An arginine on a loop, just after a run of glycines, is the landmark of our site on shikimate kinase from Microbacteriaceae. A proline and a pair of leucines follow it, and nearby helices add both hydrophobic and charged side chains.

Here is the target: MTAGGLRPGAAHGPRPGDEAGTVPPIALIGPMAAGKTSLGRKLATRIGRTFADTDRLVVLEHGPIPQIFAEHGEPVFRRWEADAVQRALTPGAVVALGGGAVLDPGTQALLREQATVVLVTVDEEAAARRIGGGGRPLLADGIAAWRRIAREREPLYRELADTVLDTSRTPMARLVDQLQGWLEERGL

And here is our starting design, a 64-residue minibinder: MTEDERFREEFYRALLEEAGNDPRALRALERFRNSPVFKNPELILQIFMSVGGDFEDFVRRLAR

Structure prediction before any mutation:
Amino acid sequence: MTAGGLRPGAAHGPRPGDEAGTVPPIALIGPMAAGKTSLGRKLATRIGRTFADTDRLVVLEHGPIPQIFAEHGEPVFRRWEADAVQRALTPGAVVALGGGAVLDPGTQALLREQATVVLVTVDEEAAARRIGGGGRPLLADGIAAWRRIAREREPLYRELADTVLDTSRTPMARLVDQLQGWLEERGL
Amino acid sequence: MTEDERFREEFYRALLEEAGNDPRALRALERFRNSPVFKNPELILQIFMSVGGDFEDFVRRLAR
């Protein structure tokens, strides 16, 4: 009598990369200082996807943003920003968009048609801490400008978003867990 | 003075402090102050955050 039997090996289920390559890109939108890049990078690592930041893509291709504005102006920057969004929004990617990128109608169309959109919010107090450098008085007036801009854009952000995450008081790791769970529930 | 005007003036003053007496930096700041970008607090904030909220780096990038 032969003693023999195959022990069950580790099963190879679907690989995250295979499913991630066929799912819509995840776009992170929201105001400046909301934490889109940090959240997006950590999420992408957690779920095995690529990460892109559209401001970084513009810098890589065209140089520092201050120089772009000085040499070419806002219309050229906005065109290059929109181009970066279009190139980055590919299946399986996680993409953080600059705060004003959503104002472009072409970008809005891409988001509605091709992306899972996550609105990342931050309250004024937390934004102030992230924007401020050393507590200078000028940053108080800059926070007022930030607040006005964030308030003006909020209806558009919320109209585009499929879900919302608030970075004001929740640790980043917990937000990544929540977003991962939300995506898994939906096969995304 | 409006909140936006105070912000722009205080922001410019901070840039001047970082530029010190460097003629190249001072010329770049003068061009920036006279630009349409300086009239728009959103663009100022966007550019500032693009360099990590660092006034020294802002001046350095403008003066290139």
């Amino acid at each position: 009598m032969t003693a023999g039997g195959l022990r069950p090996g580790a099963a190879h289920g679907p690989r995250p990369g295979d499913e991630a390559g066929t799912v819509p890109p995840i776009a992170l939108i929201g105001p400046m200082a909301a934490g889109k890049t940090s959240l997006g990078r950590k999420l992408a690592t957690r779920i095995g996807r690529t990460f892109a930041d559209t401001d970084r893509l513009v810098v890589l291709e065209h140089g520092p943003i201050p120089q772009i504005f000085a040499e070419h102006g806002e219309p050229v920057f906005r065109r290059w920003e929109a181009d970066a969004v279009q190139r980055a929004l590919t299946p399986g990617a996680v993409v953080a968009l600059g705060g004003g990128a959503v104002l472009d109608p072409g970008t809005q169309a891409l988001l509605r048609e091709q992306a899972t959109v996550v609105l990342v919010t931050v309250d004024e107090e937390a934004a102030a801490r992230r924007i401020g450098g050393g507590g200078r008085p000028l940053l108080a007036d800059g926070i007022a400008a930030w607040r006005r801009i964030a308030r003006e854009r909020e209806p558009l952000y919320r109209e585009l978003a499929d879900t919302v995450l608030d970075t004001s008081r929740t640790p980043m790791a917990r937000l990544v867990d929540q977003l991962q769970g939300w995506l898994e529930e939906r096969g995304l | 003075m409006t909140e936006d005007e105070r912000f722009r003036e205080e922001f410019y003053r901070a840039l001047l402090e970082e530029a010190g007496n460097d003629p190249r930096a001072l010329r770049a700041l003068e061009r920036f102050r006279n630009s349409p970008v300086f009239k728009n607090p959103e663009l100022i904030l966007q550019i500032f955050m693009s360099v990590g909220g660092d006034f020294e780096d802002f001046v350095r990038r403008l003066a290139r």

All the structures and binding outcomes are model predictions, and experiments might tell a different story. Each trial mutates the best binder so far, which we call the template.

We begin with Gln46 to Asp, in the binder's third helix, and the predicted binding call is a loss. Glutamine rests against the target's Phe77 and hydrogen-bonds to its Arg78. Aspartate forms salt bridges with the target's Arg78 and Arg153 but leaves Phe77, so charge pairing here apparently cannot pay for lost packing. We keep the template.

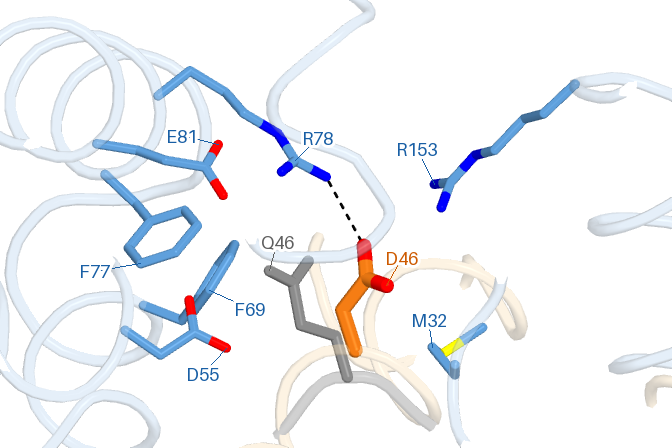
Gln46 to Asp, with the old side chain gray, the new one orange, and target residues including Phe77, Arg78 and Arg153 blue. In every panel, a dashed line is a polar contact in that particular model; the text counts only contacts that most of the models share.

The sequence containing Glu10 to Ala, Phe11 to Leu and Glu17 to Asp, all in the first helix, is predicted to bind more loosely. Ala10 and Leu11 both meet the target's Leu138, but the shorter Asp17 gives up the salt bridge to our landmark, Arg136. That is a plausible cost, though we cannot separate the mutations.

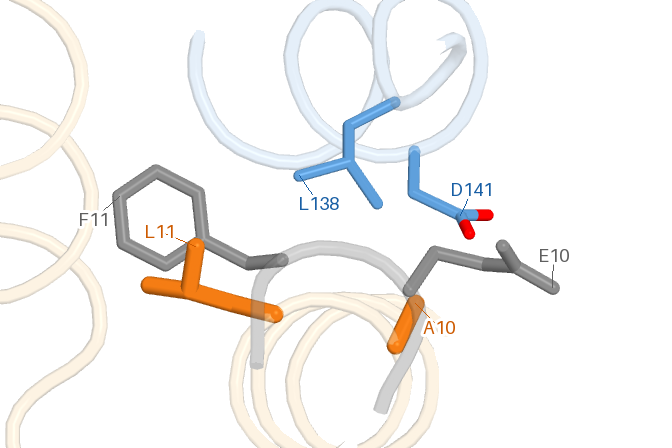
Glu10 to Ala and Phe11 to Leu, beside target Leu138 and Asp141.

Computationally, the binder carrying Ala14 to Val, Gln46 to Met and Arg61 to Lys compares favorably with the template. Valine leans on the target's Arg136, which alanine only grazed. Methionine trades a hydrogen bond for a place against the target's Phe69 as well as Phe77, good company for a flexible, nonpolar chain. Lysine keeps arginine's contacts with the target's Pro64 and Pro66. Any of them may contribute, and all go into the template.

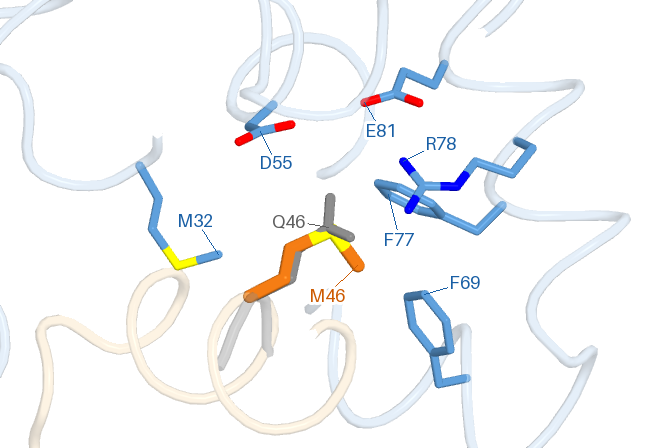
Gln46 to Met, among target Phe69, Phe77 and Arg78.

Next we evaluate Phe7 to Tyr, Glu18 to Met and Met49 to Ala, and the prediction is strongly unfavorable. Tyrosine adds contact with the target's Leu139. However, Met18 cannot keep glutamate's salt bridge to the target's Arg136, and Ala49 hardly reaches its Ile131. Those losses may outweigh anything the tyrosine offers.

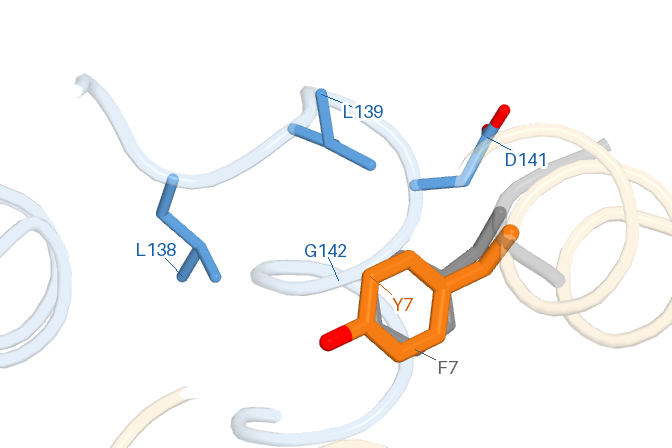
Phe7 to Tyr, near target Leu139, Asp141 and Gly142.

For Glu3 to Asp, the computed binding call is essentially no change. Either acid, at the start of the first helix, sits near the target's Asp141, so shortening it leaves the like charges together. The template keeps Glu3.

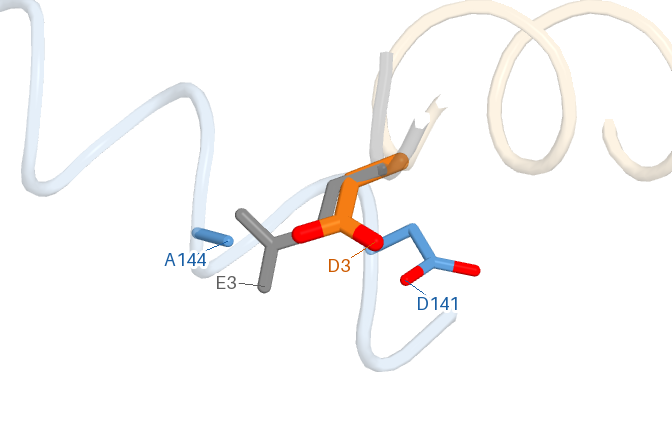
Glu3 to Asp, with target Asp141 and Ala144.

With Gly53 to Trp, in a binder loop, the sequence is expected to bind less tightly. Tryptophan lies along the target's Gly134, Gly135 and Arg136 and hydrogen-bonds to the Gly134 backbone. Elsewhere, though, binder Ser50 leaves the target's Ile65, and Lys61 leaves its Pro64 and Pro66. Making room for the ring seems to shift the binder, and glycine stays.

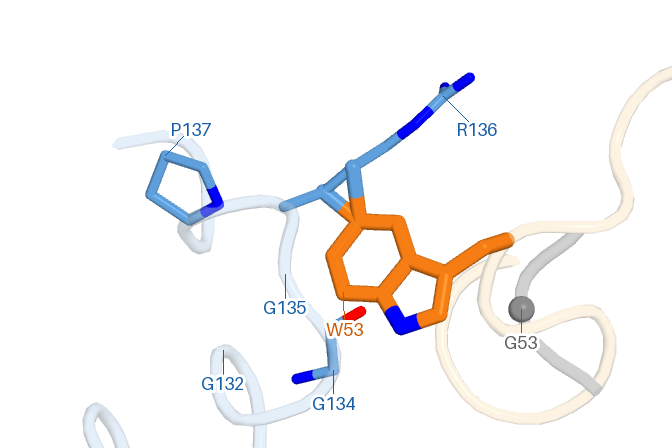
Gly53 to Trp by target Gly134, Gly135 and Arg136, with the old binder laid onto the new pose.

In the model, a binder carrying Arg6 to Gln, Leu45 to Phe and Asp54 to Glu compares very poorly with the template. Glutamine forfeits the salt bridge to the target's Asp141. Phenylalanine, in the third helix, still meets the target's Trp146 but exchanges Met32 and Leu138 for Gly142 and Ile149, perhaps fitting less well than branched leucine. Neither acid at position 54 holds a lasting contact.

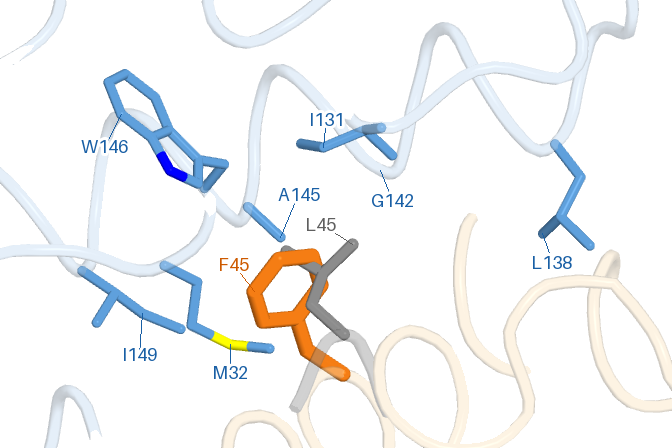
Leu45 to Phe, among target Met32, Leu138, Trp146 and Ile149.

We test Glu42 to Phe, Ile47 to Phe and Arg64 to Gln, and the predicted effect is highly unfavorable. Glu42 pairs with the target's Arg78 and Arg153, which an uncharged ring cannot do. Phe47 keeps the target's Pro66 but loses its Phe69, while the binder's terminal residue was scarcely involved. The missing salt bridges are a reasonable suspect.

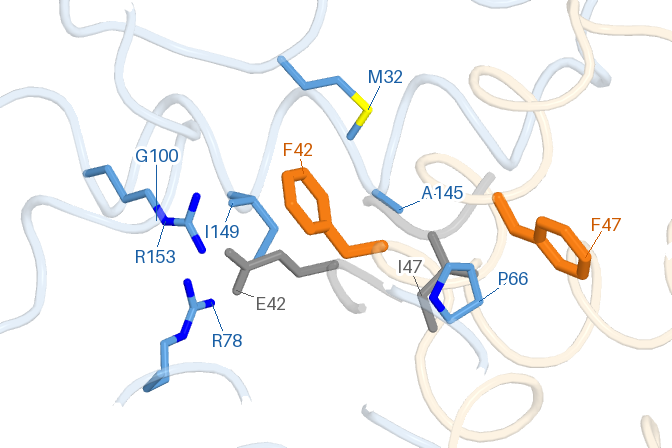
Glu42 to Phe and Ile47 to Phe, with target Pro66, Arg78, Ile149 and Arg153.

The predicted call for Phe55 to Tyr, in the fourth helix, is a gain in binding. The ring still lies against the target's Arg136, and the added hydroxyl hydrogen-bonds to the backbone of its Pro137. Loops often leave backbone groups available, and tyrosine appears to use one while keeping the ring in place. Tyr55 joins the template.

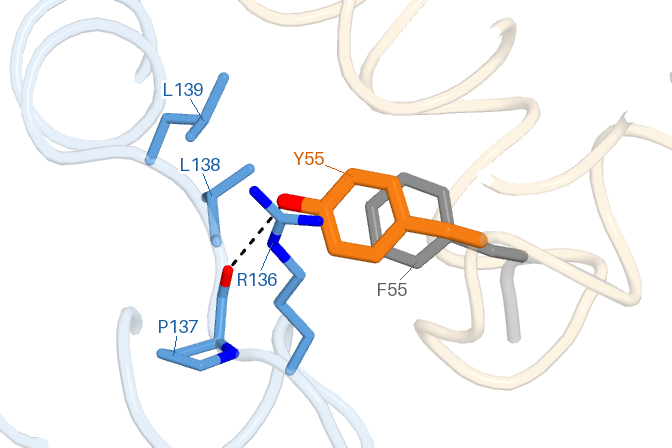
Phe55 to Tyr, beside target Arg136 and Pro137.

The sequence containing Met46 to Leu, Ile47 to Tyr and Phe48 to Ala is predicted to bind far more loosely. In the template, this stretch of the third helix covers the target's Pro66, Phe69, Phe77, Ile131 and Leu138. The variant cannot be placed reliably, so we can only suppose that its hydrophobic face no longer fits.

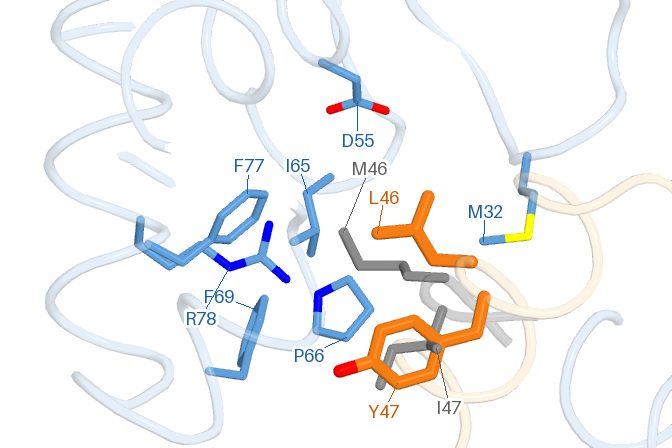
Met46 to Leu and Ile47 to Tyr, with target Pro66, Phe69 and Phe77.

Computationally, the binder carrying Glu10 to Asp fares much worse than the template. Glutamate lies against the target's Leu139, whereas aspartate meets Leu138 and brings its charge near Asp141. Binder Phe11 also loses Leu139. Repulsion and disturbed packing may contribute, though they hardly explain so large a drop.

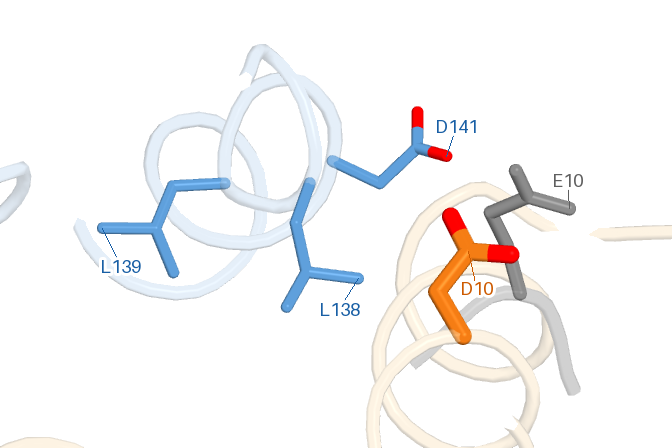
Glu10 to Asp, near target Leu138, Leu139 and Asp141.

When we evaluate Met46 to Ala, Tyr55 to Trp and Lys61 to Gln, the prediction is sharply unfavorable. Alanine cannot reach the target's Phe69 and Phe77. Tryptophan stays on the target's Arg136 but lacks the hydrogen bond to Pro137, and glutamine moves from its Pro66 and Gln67 to Pro64. The cost could well be shared.

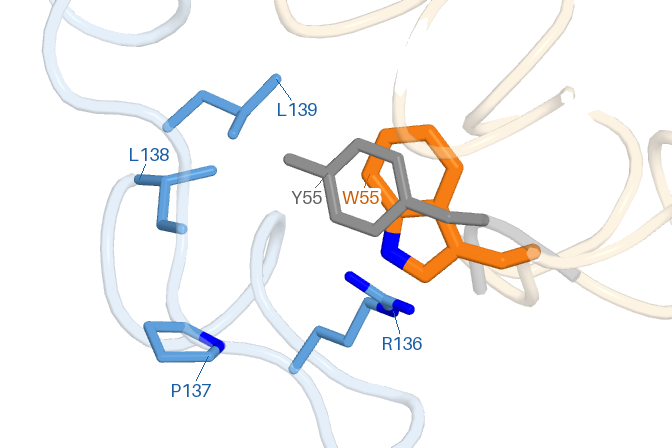
Tyr55 to Trp, alongside target Arg136 and Pro137.

For Lys61 to Tyr, in the fourth helix, the computed binding call is a gain. Lysine touches the target's Pro66 and makes a backbone hydrogen bond with Gln67, while tyrosine only brushes Pro64 and Pro66. These local contacts do not explain the result, although binder Pro36 and Val37 now settle against the target's Ala70 and Pro66. We carry Tyr61 forward.

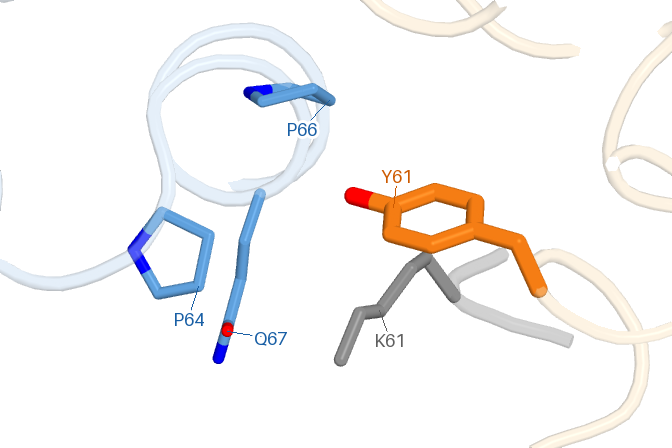
Lys61 to Tyr, with target Pro64, Pro66 and Gln67.

With Leu43 to Arg, in the third helix, the sequence is expected to bind more weakly. Arginine preserves leucine's contact with the target's Phe69 and adds Ile65, but it puts a positive charge near the target's Arg78. Repulsion probably outweighs the extra packing, and we keep leucine.

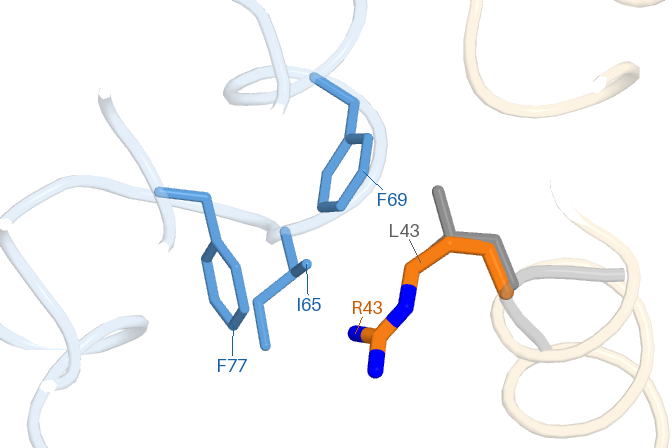
Leu43 to Arg, among target Ile65, Phe69 and Phe77.

As modelled, the binder carrying Val14 to Thr, Pro41 to Met and Tyr61 to Thr compares unfavorably with the template. Thr14 stays on the target's Arg136, Met41 reaches its Ala145, and Thr61 engages its Pro66 and Gln67. Yet binder Pro36 and Val37 lose the contacts that arrived with Tyr61, and Phe11 leaves the target's Leu139. How the whole binder sits may matter more than the local additions.

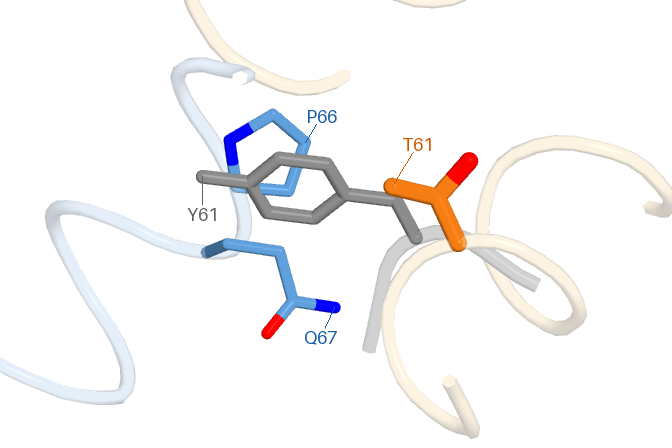
Tyr61 to Thr by target Pro66 and Gln67, with the old binder laid onto the new pose.

We assess Glu17 to Asp, Glu42 to Met and Leu45 to Trp, and the predicted effect is very unfavorable. The template's glutamates pair with the target's Arg136 and Arg153, and its Leu45 nestles among the target's Met32, Leu138, Gly142 and Trp146. Lost charge pairing and crowding are both plausible, but the variant has no trustworthy pose to check them against.

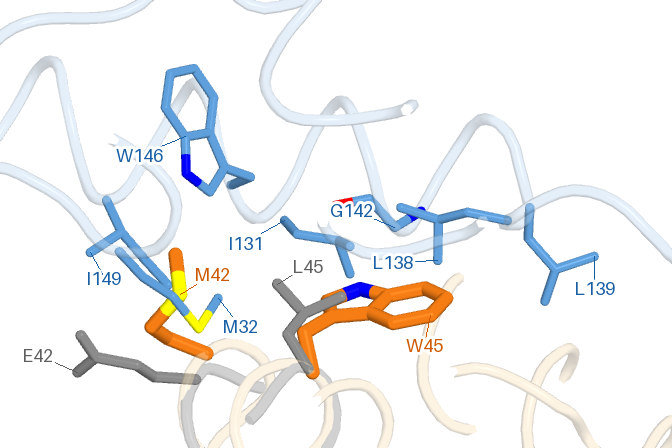
Leu45 to Trp and Glu42 to Met near target Met32, Trp146 and Ile149, with the variant laid onto the earlier design's pose.

The predicted binding call for Tyr55 to His is a large loss. In this template, tyrosine hydrogen-bonds to the target's backbone at Pro137 and Leu139. Histidine still touches the target's Arg136 but makes neither bond, and binder Phe7 and Phe11 come away from Leu139. As with phenylalanine and tryptophan, what seems to be missing is a well-placed hydroxyl.

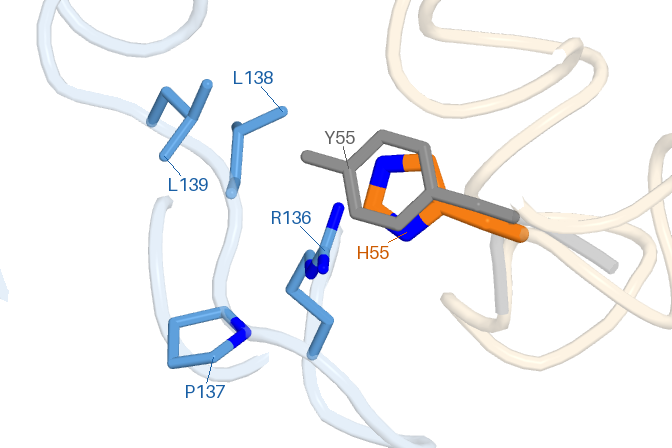
Tyr55 to His, beside target Arg136, Pro137 and Leu139.

The sequence containing Met49 to Ala alone is predicted to bind more loosely. Methionine extends from the third helix to the target's Ala33, Arg130 and Ile131, while alanine keeps only Ile131. Length appears to matter here, which may account for part of the earlier loss involving this mutation. Methionine stays.

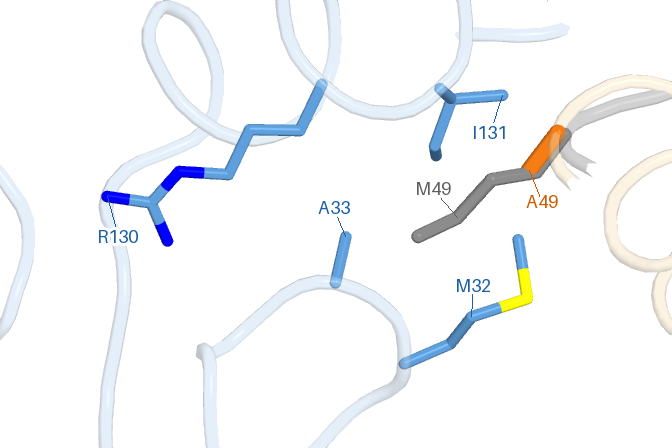
Met49 to Ala, with target Ala33, Arg130 and Ile131.

Our best design therefore carries Ala14 to Val, Gln46 to Met, Phe55 to Tyr and Arg61 to Tyr, the last by way of lysine. It is predicted to bind far better than the start, with a confidently modelled interface.

Here is its sequence: MTEDERFREEFYRVLLEEAGNDPRALRALERFRNSPVFKNPELILMIFMSVGGDYEDFVRYLAR

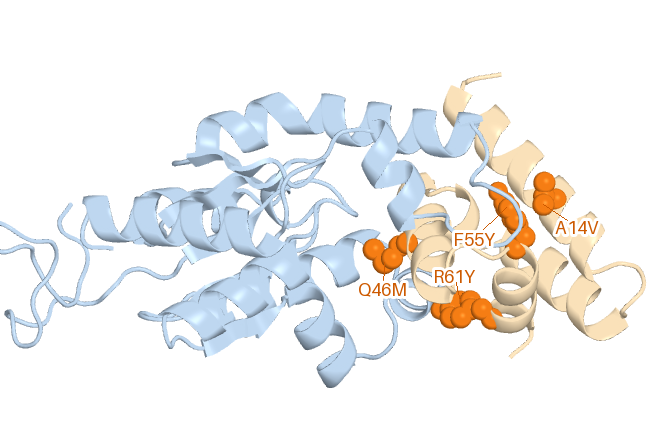
The final complex, with the target pale blue, the binder pale orange, and side chains that differ from the start as orange spheres.

So what does this target want? Along its loop from Arg136 to Leu139, the predictions favor a tyrosine at binder position 55, with its ring on the arginine and its hydroxyl on the backbone. They also prefer glutamate to aspartate at binder position 10. The binder's Val14 and Glu17 engage that same arginine, though neither was tested alone.

On the binder's third helix, the predictions favor nonpolar side chains: leucine at 43, a long methionine at 49 and, judging from grouped mutations, Leu45, Met46, Ile47 and Phe48, with Glu42 facing the target's Arg153. At binder position 61, tyrosine is favored over lysine for reasons that remain unclear.

The predictions discourage a positive charge at binder position 43, short side chains at 46 or 49, and a bulky ring at 53 or, less certainly, 45. Above all, they favor judging each new contact by what the rest of the interface gives up for it.